Nanobody variants against a winged helix-turn-helix protein

The starting design was a 114-residue nanobody modelled against a winged helix-turn-helix domain-containing protein from Thermodesulfobacteriota. All structures and binding outcomes described here came from computation, and none was measured.

Target sequence, possibly one domain of the protein: MTASTQRMTIMCHLQRFRTLNTLESREILDVLHPAARVMELRRSGIKIDTVWTFEAAHIGGRRHRVACYILGDEEVQP

Starting nanobody: QVQLVETGGGLVQPGGSLRLSCTASGFTKSSNYRTWYRQAPGKQRELVAVIYNNLNETNYTDSVRGRFTISRDNTKNMVYLQMNSLKPEDTAVYYCNVFSTRSWGQGTQVTVSS

Co-folded model of the target and the binder:
């Protein structure tokens, strides 16, 4: 999957669902490393916020920080 | 405020062509990309095409790939969508926009009917 295809796949997902975490990116979108693609989209002017979430600690009691990308609004006026 | 004006829609037979145009005012130089969306009656608005000026890249949804071409004229601050080999399922109101805005223009109606 090319970087161009990955960017379009991420954009389509964000357009429909407004959020994308790294687990969804890997498992649903087959985009293993979304961070670089998100950086490229941000450089193009797309408003994408990154927040950190945690996986459930029910498996082995461990917690993993997972990036979650959230589509922001381009034009929000008071 | 962004004001987006789409033009070029119309009634066309299957297999025909149309060229849509988009003018944006307000902040057009703040973004290095433009998008086209469409919304068919009773359906959710969907992404159709994107052009990233800073990446020299265009992309399309699978249903229009090979038939539609997005382009940009930076000197006129215009974005175009050339639509060839039109099909009845392309019937929709077409909008140009930036990806994450909530401001939408009136759109331009494209009707593909025999």
């Amino acid at each position: 999957m090319t970087a161009s295809t990955q960017r379009m796949t991420i954009m389509c997902h964000l357009q429909r669902f407004r959020t994308l975490n790294t687990l969804e990116s890997r498992e649903i979108l087959d985009v293993l490393h979304p961070a670089a693609r998100v950086m490229e989209l941000r450089r193009s002017g797309i408003k994408i916020d990154t927040v950190w979430t945690f996986e459930a600690a029910h498996i082995g009691g461990r917690r993993h920080r997972v990036a979650c990308y959230i589509l922001g609004d381009e034009e929000v006026q008071p | 405020q962004v004001q987006l004006v789409e033009t070029g829609g119309g009634l066309v037979q299957p297999g025909g062509s149309l060229r849509l145009s988009c003018t944006a005012s307000g902040f057009t130089k703040s973004s290095n990309y433009r998008t086209w969306y469409r919304q068919a009656p009773g359906k959710q608005r969907e992404l159709v095409a994107v052009i990233y000026n800073n990446l020299n890249e265009t992309n399309y949804t699978d249903s229009v790939r090979g038939r539609f071409t997005i382009s940009r004229d930076n000197t006129k601050n215009m974005v175009y969508l050339q639509m060839n080999s039109l099909k009845p399922e392309d019937t929709a109101v077409y909008y140009c926009n930036v990806f994450s805005t909530r401001s939408w223009g009136q759109g331009t109606q494209v009707t593909v009917s025999s």

Residues are numbered sequentially along each chain, not by an antibody scheme. In the starting model, the binder's CDR3 residue Phe99 lay against target Met11, Leu14, Gln15, Ile46 and Leu71, while its CDR2 residue Tyr52 met target Met11, Leu41 and Ser44. Other CDR2 residues reached target Ser4, Arg7 and Met8, and framework Tyr37 and Leu47 rested on target Gln15 and Met8, respectively. CDR1 covered the target's Ser44 to Ile46 stretch, and more of CDR3 ran along its Leu71 to Glu74. Each variant was compared with its parent, the best design up to that point.

1. N54K was computed to be unfavorable, so the starting design remained the parent. In CDR2, Asn54 had touched target Ser44 and hydrogen-bonded to it. The lysine variant could not be placed reliably on the target. A long, positively charged side chain may have been poorly suited to a site near target Arg43.

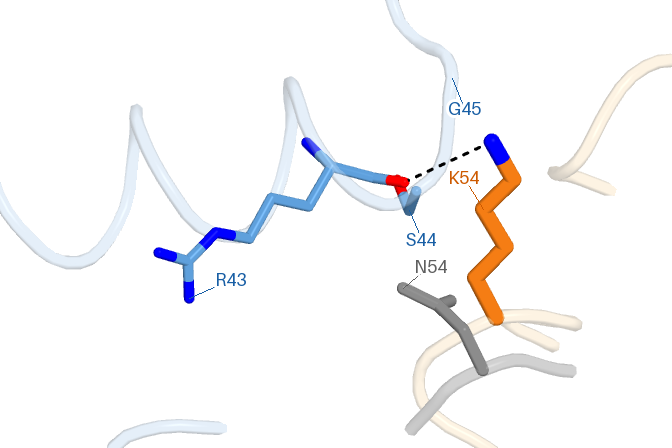
The N54K edit beside target Arg43, Ser44 and Gly45, with the old side chain gray, the new one orange and target residues blue. Dashes in these pictures mark polar contacts in a single prediction; the text follows the consensus of the predictions, so the two can differ.

2. The pair E57N/F99L was computed to be unfavorable and was dropped. Binder Glu57 had formed a salt bridge with target Arg7 and a hydrogen bond with target Ser4, while Phe99 had covered the largely nonpolar patch around target Met11. Asparagine lacks the charge for that bridge, and leucine offers less surface than a phenyl ring. No dependable pose emerged, and either loss could have mattered.

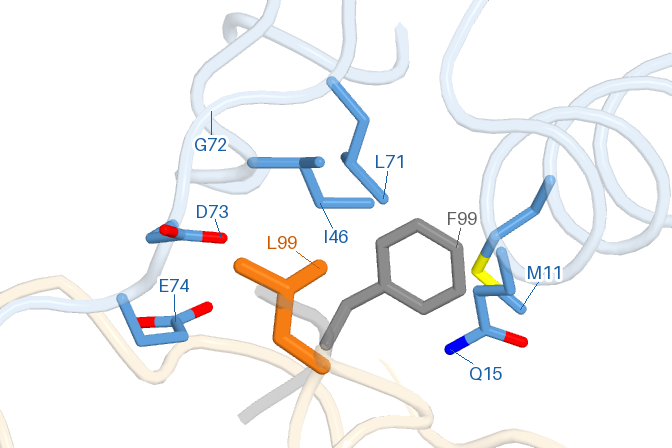
The F99L edit with target Met11, Gln15, Ile46 and Leu71.

3. N32Y/N53K/S100G/T101R was computed to be favorable and became the parent. Binder Tyr32 gave up the backbone hydrogen bond that asparagine had made with target Ser44, and position 53 had no lasting contact before or after. Gly100 only grazed the target where serine had hydrogen-bonded to Gly72 and Glu74. Arg101 brushed target Glu74 and Glu75, whose charge may have suited it. Elsewhere, binder Gln44 gained a hydrogen bond to target Arg16, Leu47 reached target Cys12, and Asn54 reached target Arg43, while the bond from Asn54 to target Ser44 and the packing of Glu57 against target Ser4 disappeared. The binder may have settled differently as a whole, but no single edit could be credited.

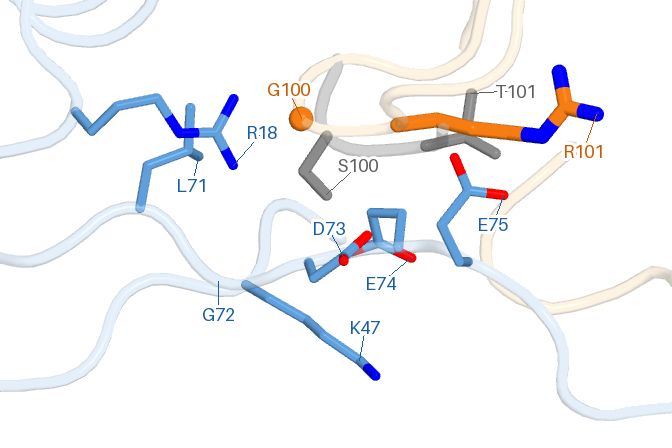
The S100G and T101R edits near target Arg18 and Leu71 through Glu75.

4. For Y33H/Y52V/F99H/G100R, the computed outcome was strongly unfavorable, and the parent was kept. Binder Tyr33 had lain over target Ser44, Gly45 and Ile46, while Tyr52 and Phe99 shared target Met11. All three large rings became smaller side chains, and a bulky arginine replaced Gly100 near target Arg18. Lost packing and charge repulsion were both plausible causes, though there was no trustworthy pose to inspect.

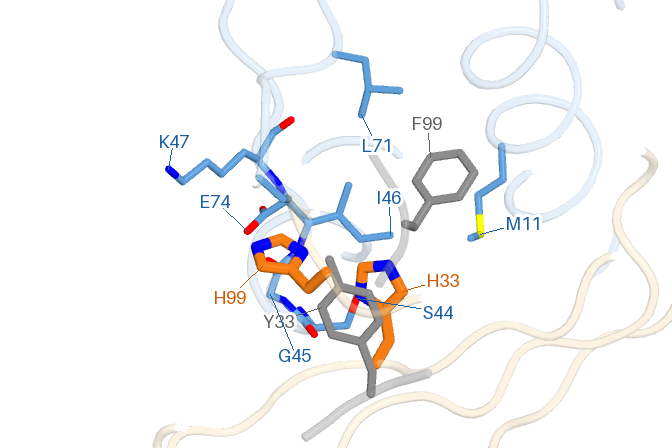
The F99H and Y33H edits, laid onto the parent's pose, with target Met11, Ser44, Gly45, Ile46 and Leu71.

5. N59M/R101H was computed to be unfavorable and was set aside. In CDR2, Asn59 had hydrogen-bonded to both the backbone and side chain of target Ser4 and leaned on target Met8. Methionine cannot reproduce those amide bonds, and histidine would carry less charge than Arg101 beside target Glu74 and Glu75. The variant's placement was uncertain, and the two effects could not be separated.

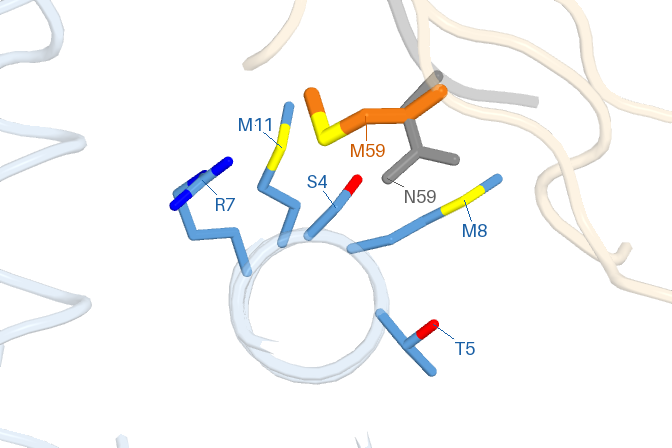
The N59M edit with target Ser4, Thr5, Arg7, Met8 and Met11.

6. Together, L55E/R102H gave an unfavorable computed result, leaving the parent in place. Binder Leu55 had rested against target Arg7. Binder Arg102 had formed a salt bridge with target Asp73, although it also lay near the like charge of target Arg18. Glutamate might in principle have paired with Arg7, but no reliable pose showed this, and a mostly neutral histidine would probably have weakened the existing bridge.

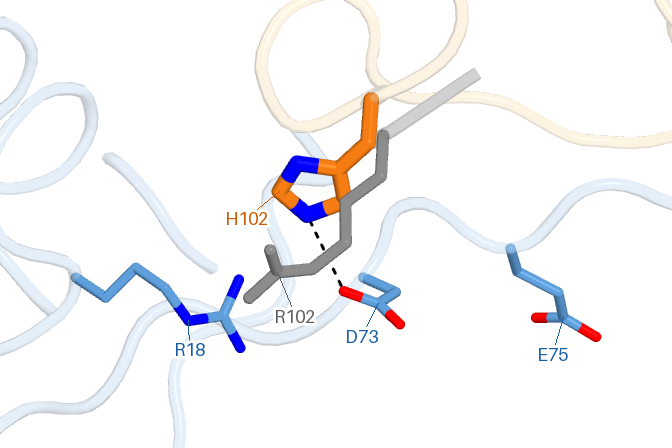
The R102H edit with target Arg18, Asp73 and Glu75.

7. Y33N/N54I was computed to be favorable, and both edits were carried forward. Binder Asn33 kept the hydrogen bond to the backbone of target Gly45 while shedding the tyrosine's packing. Ile54 stayed against target Ser44 but lost the asparagine's contacts with target Arg43. Binder Tyr32 now lay on target Glu74 and Val76, and Tyr52 added target Ile46, whereas Leu55 left target Arg7. The gain may therefore have come from better seating of neighbouring aromatic rings.

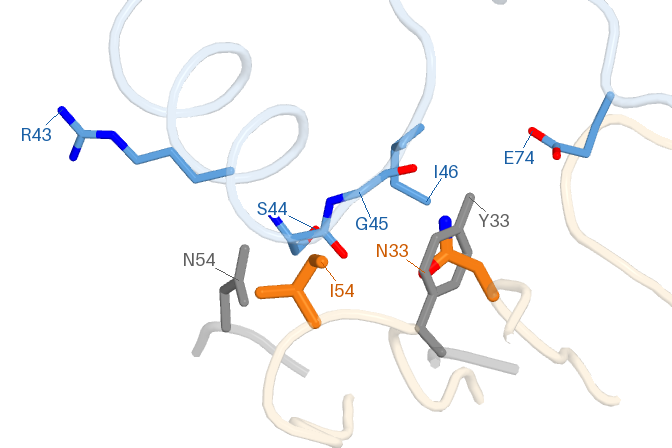
The Y33N and N54I edits with target Arg43, Ser44, Gly45, Ile46 and Glu74.

8. On its own, F99S was computed to be strongly unfavorable and was not kept. The parent's Phe99 sat among target Met11, Gln15, Ile46 and Leu71, bridging a helix, a loop and a strand. The variant had no well-defined pose. A small, polar serine probably left that greasy surface uncovered.

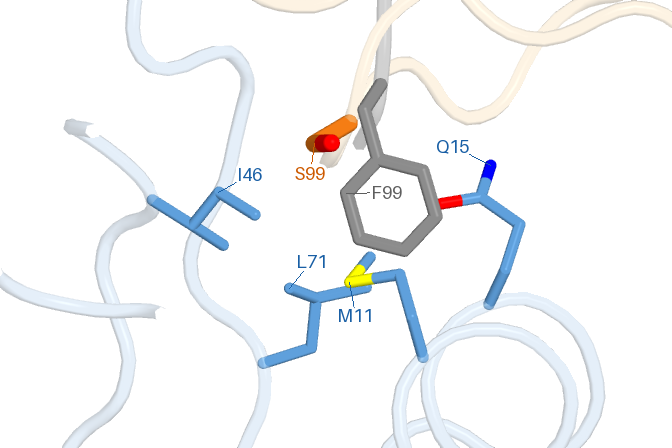
The F99S edit among target Met11, Gln15, Ile46 and Leu71.

9. F99L, this time alone, was also computed to be strongly unfavorable, and the parent stood. Leucine preserved the nonpolar character facing the same four target residues, yet gave no reliable complex. This suggested that hydrophobicity was insufficient and that the site favored the size or flat shape of the ring.

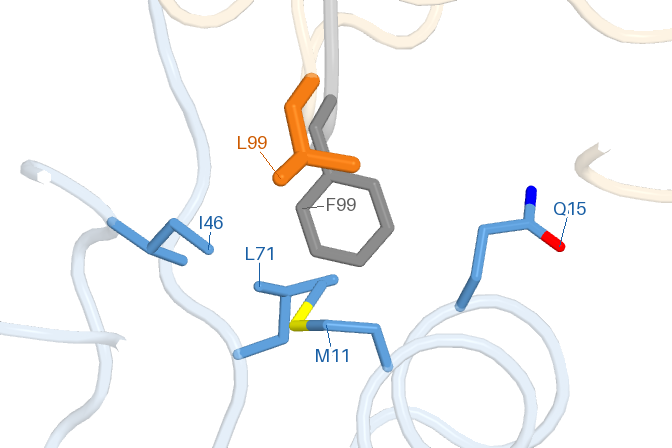
The F99L edit facing target Met11, Gln15, Ile46 and Leu71.

10. The computed effect of V50S/F99G was strongly unfavorable, and neither edit was retained. Binder Val50 and Phe99 had both touched target Met11, so the edits stripped two nonpolar partners from it, and the model no longer settled on a pose. Given the single edits at position 99, losing the ring may have been enough, leaving the role of Val50 unresolved.

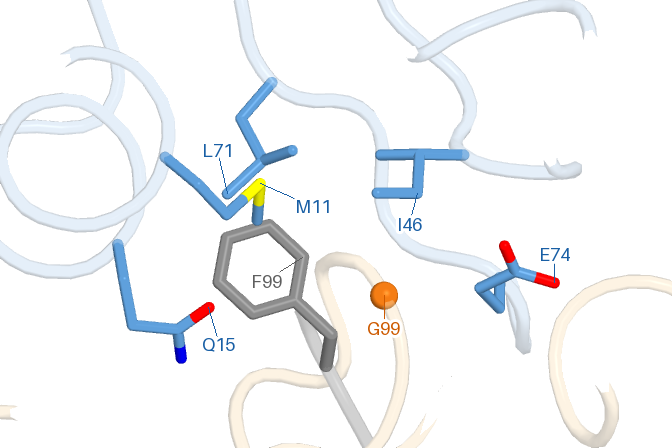
The F99G edit with target Met11, Gln15, Ile46, Leu71 and Glu74.

11. G26L was computed to be roughly neutral, so the parent kept its glycine. In CDR1, Leu26 lay against target Pro78, which glycine had scarcely reached. Binder Tyr37 gained a hydrogen bond to target Gln15 and Arg102 gained contact with target Asp73, but Tyr32 lost its packing against target Glu74. These changes may have cancelled, or contact with the last residue of the target chain may have been worth little.

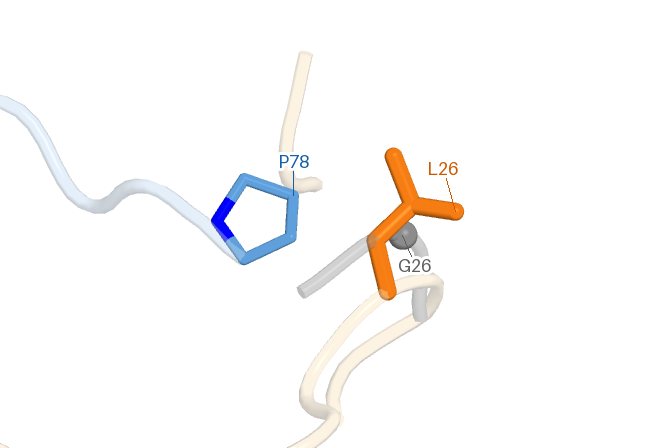
The G26L edit beside target Pro78, with the parent laid onto the variant's pose.

12. F27Y/Y32I/I54L/R102G was computed to be highly unfavorable and was discarded. Binder Phe27 and Tyr32 had both touched target Val76, with Tyr32 also meeting target Glu74 and hydrogen-bonding to the backbone of target Gln77. Ile54 had rested on target Ser44, and Arg102 on target Arg18. Isoleucine at position 32 offers neither a ring nor a hydroxyl, which may have loosened the predicted hold on the target's tail. With four edits and no credible pose, the cause remained open.

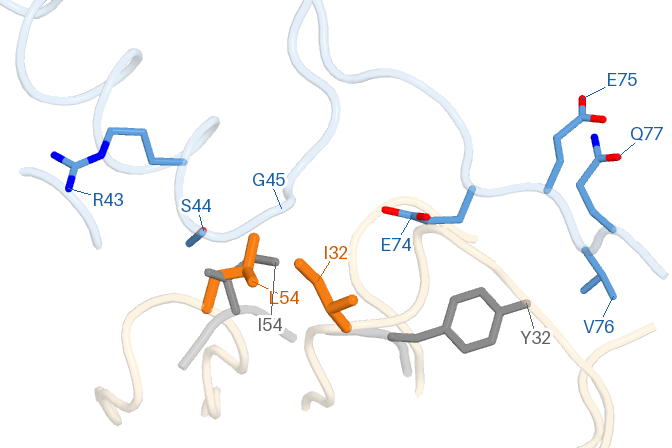
The Y32I and I54L edits with target Arg43 through Gly45 and Glu74 through Gln77.

13. The single edit R101F was computed to be unfavorable, and arginine stayed. Binder Phe101 pressed against target Glu74 and Val76, which Arg101 had only skimmed. However, binder Tyr32 lost target Val76, Leu47 lost target Cys12, and Tyr52 lost target Ile46. The new ring may have competed with Tyr32 and shifted the binder, gaining local packing at a cost across the interface.

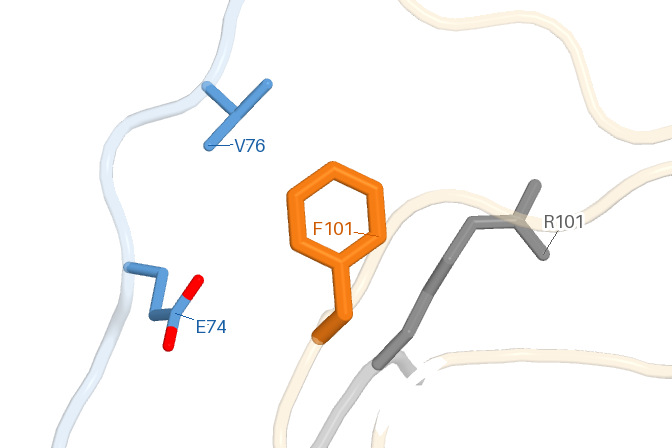
The R101F edit with target Glu74 and Val76.

14. With N56A the computed outcome was favorable, and this variant became the parent. Neither asparagine nor alanine at this CDR2 position made lasting contact with the target, so direct contacts did not explain the result. Binder Ile54 gained contact with target Gly45, and framework Asp62 met target Thr5 and hydrogen-bonded to it. An indirect adjustment of the loop was one possible reason.

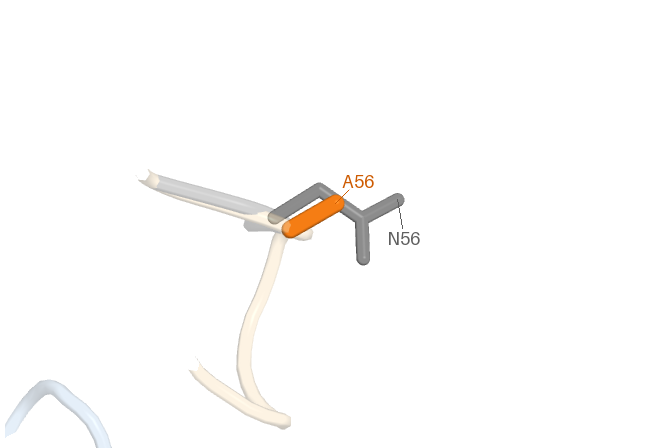
The N56A edit, with no target residue close enough to be drawn.

15. F99L, repeated on the new parent, was computed to be strongly unfavorable and was not adopted. Binder Phe99 had still been lodged among target Met11, Gln15, Ile46 and Leu71, and the leucine variant again lacked a dependable pose. The contacts gained around CDR2 apparently could not compensate for the ring.

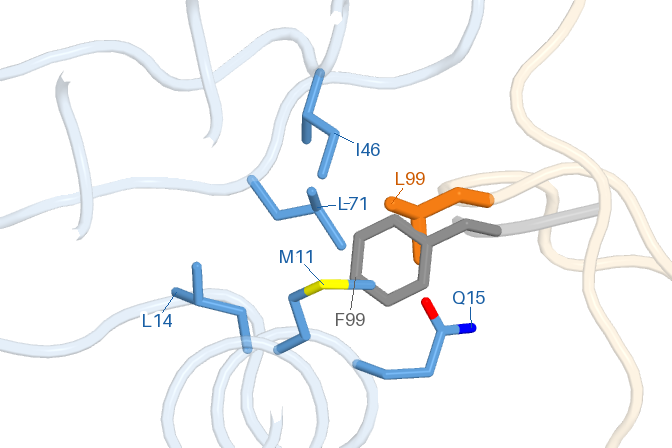
The F99L edit with target Met11, Leu14, Gln15, Ile46 and Leu71.

16. Y32Q/V50K/E57N/F99T was computed to be highly unfavorable, and the parent was unchanged. The edits removed the binder's Tyr32 ring from the target's tail, put a charge where Val50 had met target Met11, and replaced Phe99 with a small polar residue. Binder Glu57 by then only grazed target Ser44. The variant could not be placed with confidence. Its outcome matched the other losses of Phe99, although the accompanying edits may have contributed.

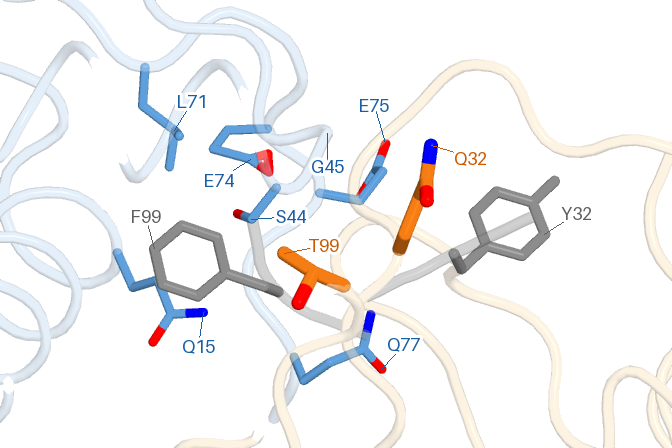
The F99T and Y32Q edits with target Gln15, Leu71, Glu74 and Gln77.

The best design overall was variant 14, carrying N32Y/Y33N/N53K/I54 in place of Asn54, along with N56A/S100G/T101R. It was computed to be far more favorable than the start, and its interface was predicted with confidence.

Final nanobody: QVQLVETGGGLVQPGGSLRLSCTASGFTKSSYNRTWYRQAPGKQRELVAVIYKILAETNYTDSVRGRFTISRDNTKNMVYLQMNSLKPEDTAVYYCNVFGRRSWGQGTQVTVSS

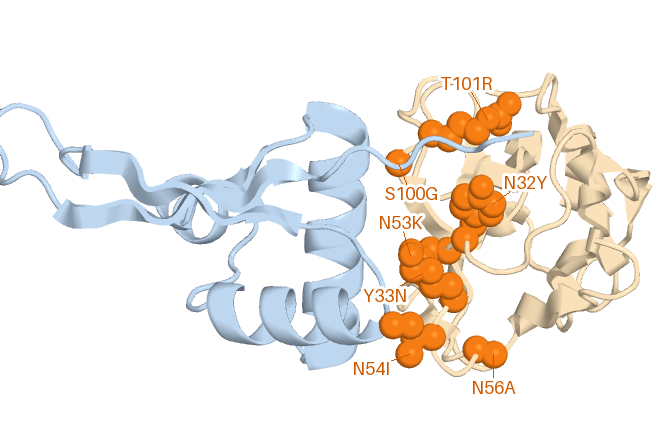
The whole final complex, with the target pale blue, the binder pale orange and the side chains that differ from the start as orange spheres.

Against this target, the predictions most clearly favored phenylalanine at binder position 99, covering target Met11, Gln15, Ile46 and Leu71. Binder Leu47, Val50 and Tyr52 extended the nonpolar cover around Met11, although none was tested alone. The favored design also placed Phe27 and Tyr32 on target Val76, a compact hydrogen-bonding Asn33 at the backbone of target Gly45, and a nonpolar Ile54 over target Ser44 and Gly45. Polar binder residues Tyr37, Gln44, Asn59 and Asp62 hydrogen-bonded to target Gln15, Arg16, Ser4 and Thr5, respectively. Gly100 and Arg101 bonded to target Gln15 through their backbones, and alanine was preferred to asparagine at position 56 without steadily touching the target.

The predictions argued against smaller or polar replacements for binder Phe99, even leucine, and against lysine at position 54 or phenylalanine at position 101. Added bulk facing the target's tail, at binder position 26 or 101, brought no computed gain, so a new contact was best judged alongside what the rest of the interface lost.